# Nanobody variants against a BrnT family toxin

The target was a BrnT family toxin from Pseudomonadota.

Target sequence: MNTWDEHKRVLNIQNHQIDFADCETVFDLPMISKEDTRHAYGECRMQSLCLWRGQVVFVVWVERPTGAHLISVRKAEKHEQRYYYANVTY

Starting nanobody (numbered sequentially along the chain): EVQLLESGGGLVQPGGSLRLSCAASGFTFSDYIMSWVRQAPGKGPEWVSGIRRLSGIKYYARSVKGRFTISRDNSKNTLYLQMNSLRAEDTAVYYCARNRPGLYIPGNLDLLDYRGQGTLVTVSS

All structures and changes in binding described here were computed, not measured.

1. Tyr59 to Arg in CDR2 and Pro106 to Ser in CDR3 were made together in the starting nanobody, the initial template. Both old residues rested against target Met31, and the proline also met Pro30. The variant ranked far lower and could not be placed reliably on the target. Polar replacements probably suited this nonpolar patch poorly, though neither edit could be blamed alone.

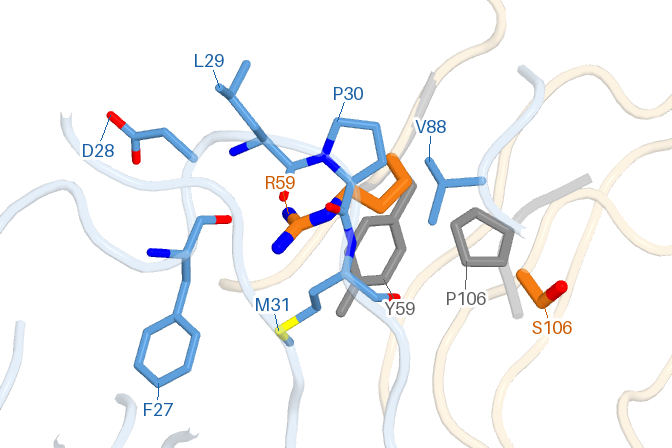
Tyr59 to Arg and Pro106 to Ser, overlaid on the template's pose near target Pro30 and Met31, with old side chains gray, new ones orange and target residues blue. Each close-up shows one of several predicted models, with close polar atoms joined by dashes; the description keeps to bonds found in a majority of the models.

2. Arg53 to Ser in CDR2 came with Gly107 to Ser in CDR3. The arginine formed salt bridges with target Glu35 and Glu63, while the glycine had no lasting contact. The pair was predicted to be advantageous and became the template. Ser53 only grazed target Glu63, but Ser107 hydrogen-bonded to the target backbone at Asn87 and Thr89. Binder Trp47 and Lys65 also gained contacts, while some loop contacts lapsed. The new interactions may have outweighed the lost salt bridges, but the edits were not tested separately.

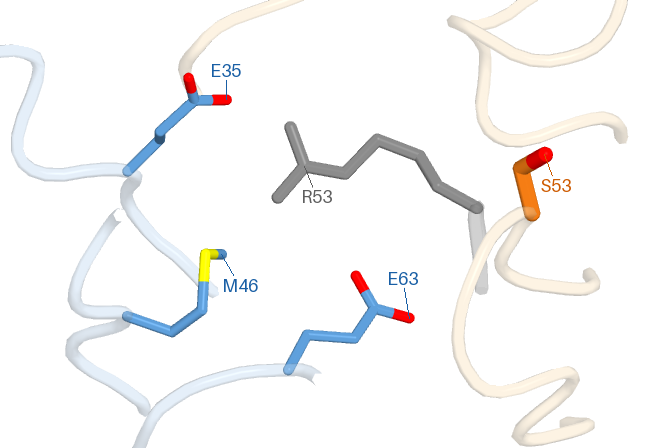
Arg53 to Ser, with target Glu35, Met46 and Glu63.

3. Ser55 to Thr changed a CDR2 residue that hydrogen-bonded to target Glu63 through both backbone and side chain, and lay against Gly67. The edit was computed to be strongly unfavorable, and no dependable complex emerged. Threonine keeps the hydroxyl, so the likely trouble was fitting its extra methyl group so close to the target.

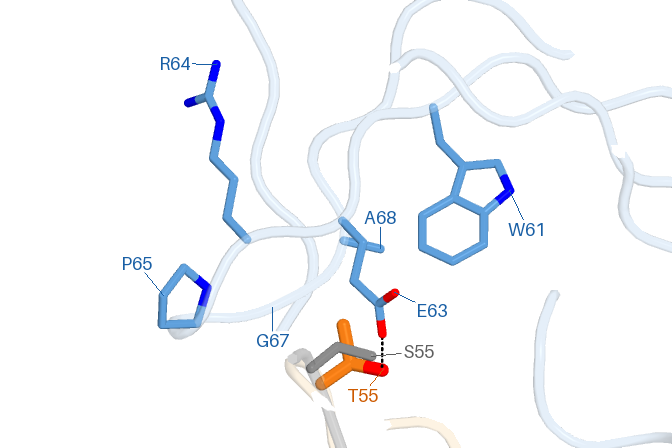
Ser55 to Thr, with target Trp61, Glu63 and Gly67.

4. Ile105 to Arg replaced a CDR3 side chain lying against target Ile32 and Asn87. This was predicted to weaken binding greatly. The model found no convincing arrangement, plausibly because a long, charged side chain made a poor partner for the target's nonpolar Ile32.

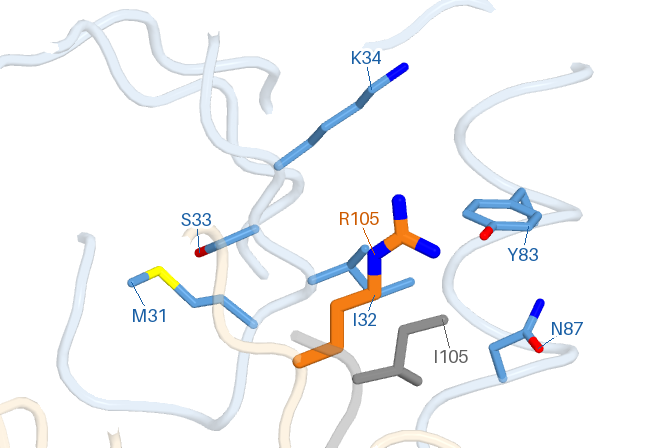
Ile105 to Arg, overlaid on the template's pose near target Ile32, Tyr83 and Asn87.

5. Arg52 to Phe altered a CDR2 residue that leaned on target Trp61 and formed a salt bridge with Glu63. The variant ranked higher and became the template. Phe52 still touched both residues and also reached target Met31 and Met46, while binder Ile57 picked up target Phe27 and Ala68. An aromatic ring apparently suited this tryptophan and methionine surface well enough to repay the lost charge pair.

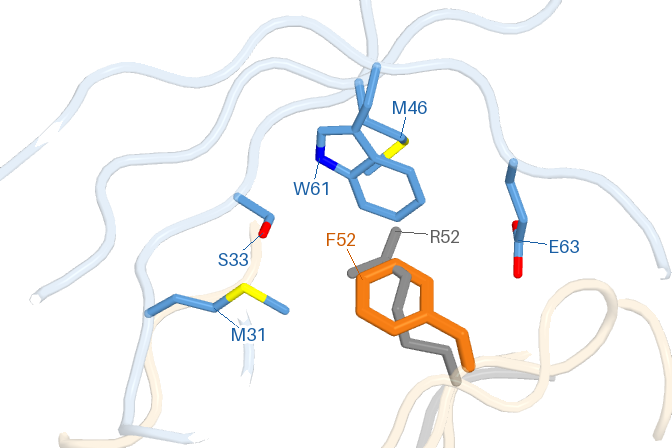
Arg52 to Phe, with target Met31, Met46, Trp61 and Glu63.

6. Ser107 to Thr added a methyl group to the CDR3 residue that hydrogen-bonded to the backbone of target Asn87. It was predicted to be tolerated, with no clear gain, and the template kept serine. Thr107 preserved the bond and touched target Val88, while binder Phe52 lost target Met46. The shared hydroxyl probably explained the similar result.

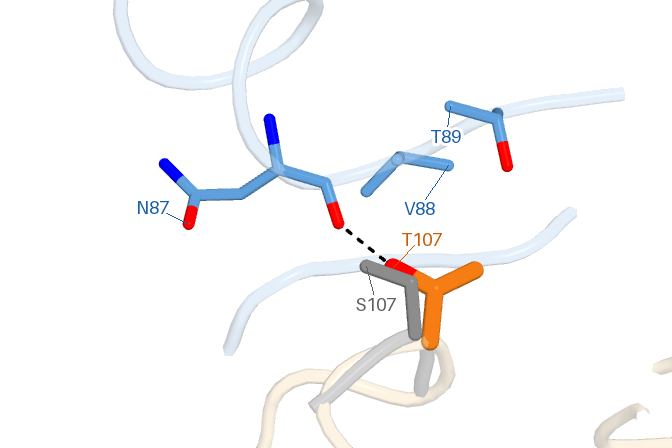
Ser107 to Thr, with target Asn87, Val88 and Thr89.

7. Ser55 to Lys put a positive charge where serine hydrogen-bonded to target Glu63 and touched Gly67. The edit was expected to hurt badly. Lys55 made only glancing contact with the glutamate, losing the serine's hydrogen bonds, and new bonds from binder Ser53 and Tyr59 did not compensate. Close fit seemed to matter more here than complementary charge.

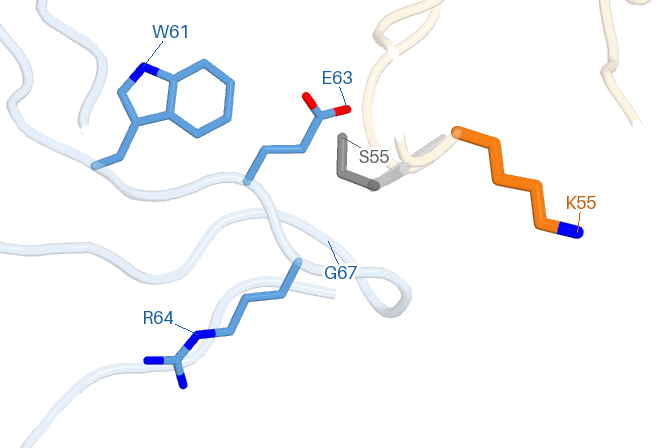
Ser55 to Lys, with target Glu63, Arg64 and Gly67.

8. Lys58 to Pro changed a CDR2 residue that only brushed target Phe27. The variant ranked about level with the template and was not carried forward. Proline was just as peripheral, and binder Ile57 gained target Gly67 while binder Phe52 lost target Met46. The interface evidently asked little of this side chain.

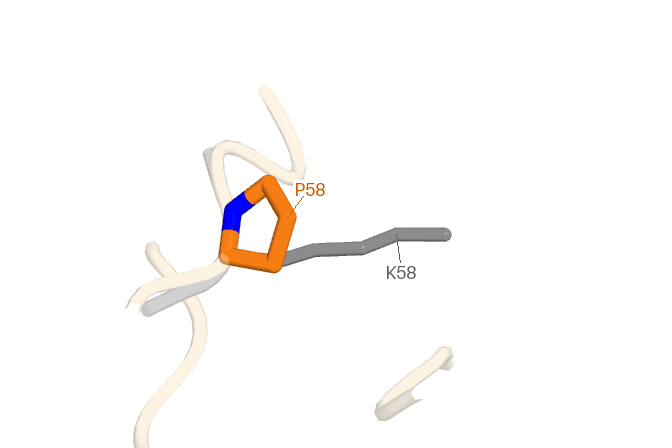
Lys58 to Pro, with no target residue near enough to be drawn.

9. Ser55 to Gln exchanged the hydroxyl bonded to target Glu63 for a longer, neutral amide. It was computed to be unfavorable. Gln55 scarcely met the glutamate and no longer touched target Gly67, although binder Tyr59 gained contacts with target Phe27 and Leu29. Glutamine can donate hydrogen bonds, but it was probably too long to reproduce the serine's geometry.

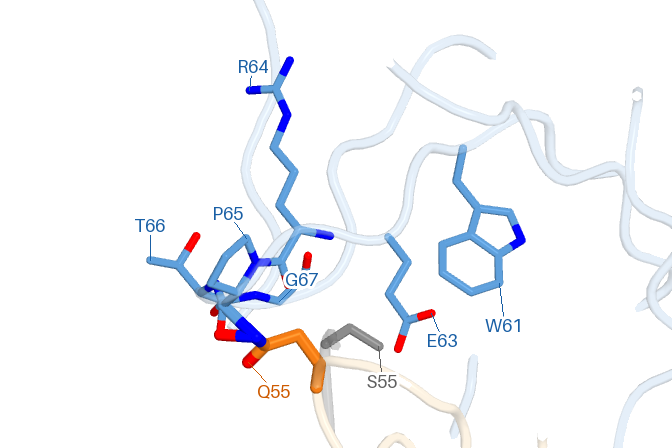
Ser55 to Gln, with target Glu63, Pro65 and Gly67.

10. Tyr104 to Val shortened a CDR3 residue whose backbone paired with that of target Ser33, and whose side chain touched Met46 and hydrogen-bonded to Glu35. Predicted binding was essentially unchanged, and tyrosine stayed in the template. Valine kept the backbone bond and packing at target Ser33 but gave up the rest. This suggested that the main-chain pairing counted for more than the ring.

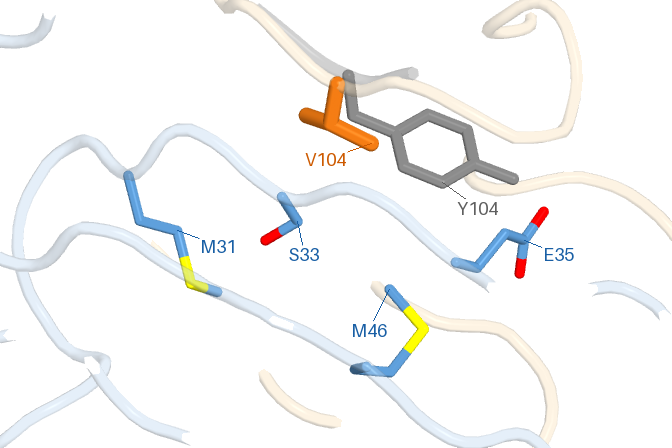
Tyr104 to Val, with target Ser33, Glu35 and Met46.

11. Tyr104 to Asp placed a carboxylate at the same position, beside target Ser33, Glu35 and Met46. The edit was predicted to be severely damaging, leaving the binding mode uncertain. Since valine had shown the ring to be dispensable, likelier causes were repulsion from target Glu35 and aspartate's low preference for strand-like conformations.

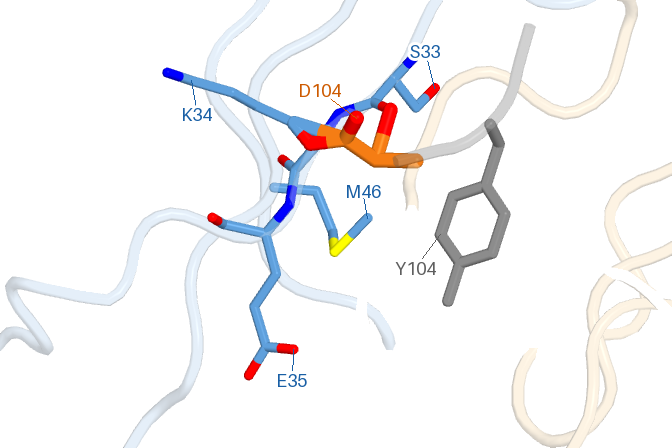
Tyr104 to Asp, with target Ser33, Lys34, Glu35 and Met46.

12. Ile57 to Trp enlarged a CDR2 side chain seated among target Phe27, Trp61 and Ala68. The variant ranked far lower, without a trustworthy placement. Both side chains are hydrophobic, so the indole was probably too bulky for the space that isoleucine filled.

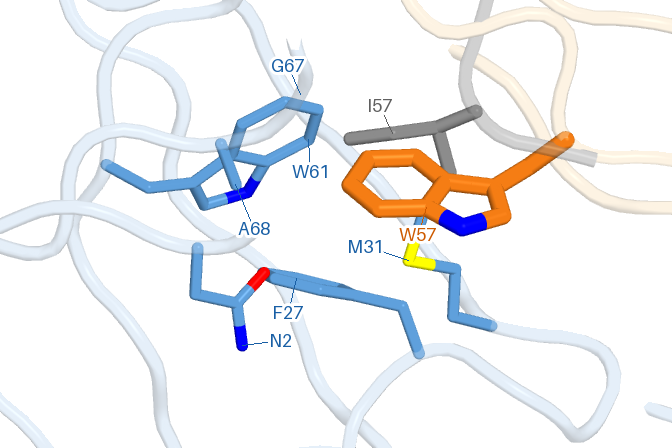
Ile57 to Trp, with target Phe27, Met31, Trp61 and Ala68.

13. Phe52 to Leu in CDR2 was combined with Leu103 to Asn in CDR3. The phenylalanine contacted target Met31, Met46, Trp61 and Glu63, whereas Leu103 only skimmed target Ser33 and Lys34. Together they were predicted to weaken binding sharply, and the complex was poorly defined. Loss of aromatic packing was a plausible cause, but an effect of asparagine on CDR3 could not be excluded.

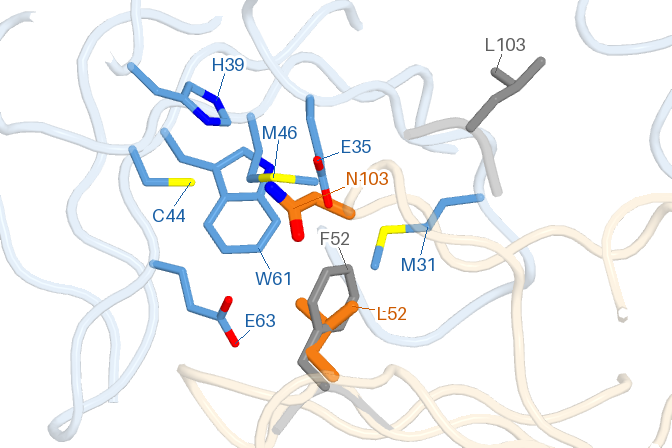
Phe52 to Leu and Leu103 to Asn, overlaid on the template's pose near target Met31, Glu35, Met46 and Trp61.

14. Pro101 to Lys changed a CDR3 residue in marginal contact with target Glu35. The edit was expected to help, and the variant became the template. Lys101 itself still hardly touched the glutamate, so its direct contacts did not explain the gain. Elsewhere, binder Ser53 gained a hydrogen bond to target Glu63, Ser55 paired with the backbone of target Arg64, and Phe52 met target Ser33, while some other packing was lost. A freer loop or longer-range attraction to the acidic surface may have contributed.

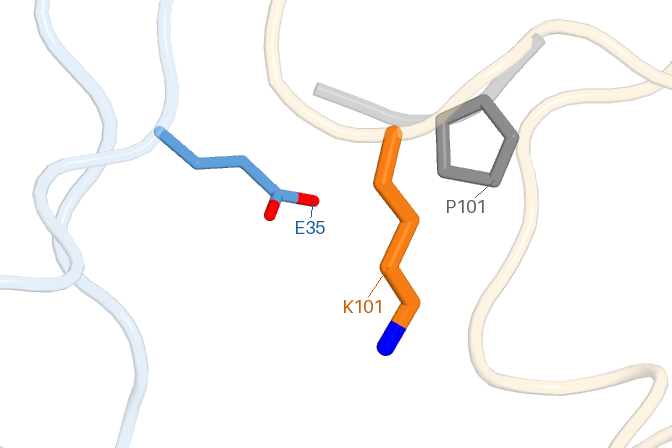
Pro101 to Lys, with target Glu35.

15. Lys101 to Pro and Ile105 to Phe were made together in CDR3. The lysine lay at the fringe of target Glu35, and the isoleucine sat against target Ile32 and Asn87. The combination was computed to be highly unfavorable. Phe105 kept those partners and added target Tyr83, but binder Phe52 lost target Met31 and Ser33, and Ser53 lost its backbone bond to target Glu63. Restoring proline presumably surrendered the previous gain, and the larger ring may also have shifted the nanobody, though its effect was not isolated.

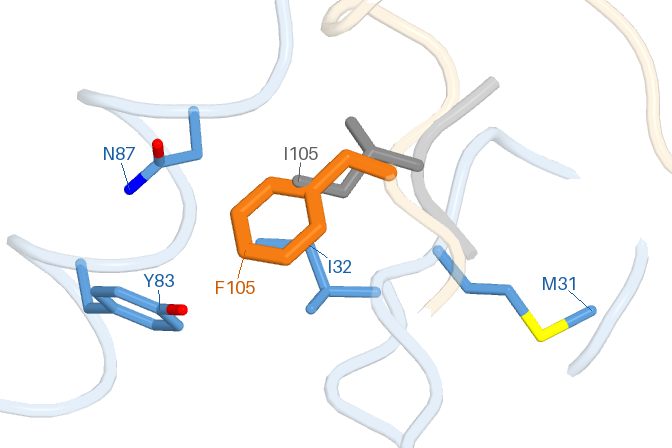
Ile105 to Phe, with target Ile32, Tyr83 and Asn87.

16. Phe52 to Asp accompanied Ser55 to Tyr in CDR2. The phenylalanine covered target Met31, Ser33, Trp61 and Glu63, and the serine hydrogen-bonded to target Glu63 and Arg64. This variant ranked far lower and gave no credible docking. Either edit could have been responsible, since one put an acid on a largely nonpolar patch beside a glutamate, and the other added bulk where larger residues had already fared poorly.

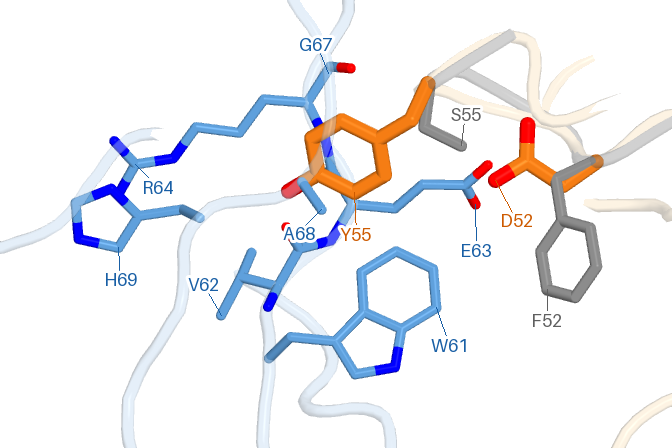
Phe52 to Asp and Ser55 to Tyr, overlaid on the template's pose near target Trp61, Glu63, Arg64 and Gly67.

The best design overall was variant 14, which carried Arg52 to Phe, Arg53 to Ser, Pro101 to Lys and Gly107 to Ser. It ranked far higher than the starting nanobody, and its interface was predicted with confidence.

Final sequence: EVQLLESGGGLVQPGGSLRLSCAASGFTFSDYIMSWVRQAPGKGPEWVSGIFSLSGIKYYARSVKGRFTISRDNSKNTLYLQMNSLRAEDTAVYYCARNRKGLYIPSNLDLLDYRGQGTLVTVSS

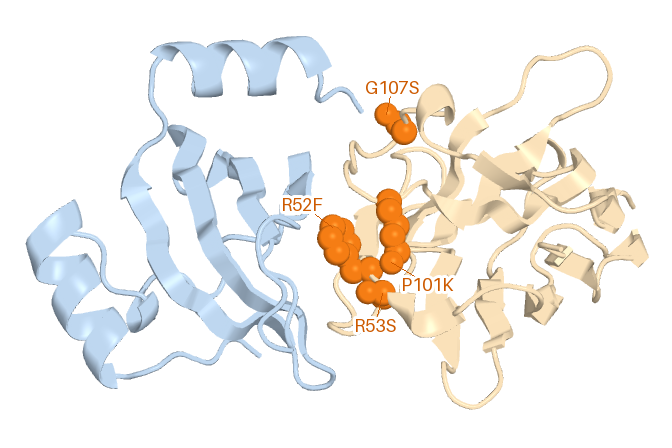
The whole final complex, with the target pale blue, the binder pale orange and side chains that differ from the start as orange spheres.

The predictions favored a binder that covered the target's nonpolar surface around Phe27, Pro30, Met31, Ile32 and Trp61 with well-fitted hydrophobic side chains. On the nanobody, that meant an aromatic ring at 52 and medium-sized aliphatic residues at 57 and 105, supported by Tyr59 and Pro106, which were only tested together. Binder residues 53 to 55 held target Glu63 through hydrogen bonds, with the small Ser55 preferred over every replacement tried. In CDR3, the backbones of Gly102 and Tyr104 paired with target Glu35 and Ser33. Tyrosine or valine served at binder position 104, serine or threonine served at 107, and lysine was favored over proline at 101. The changes to avoid, by these predictions, were extra bulk at 55 or 57, arginine at 105 and an acid at 104. Salt bridges to the target's glutamates appeared less valuable than close packing and well-placed hydrogen bonds.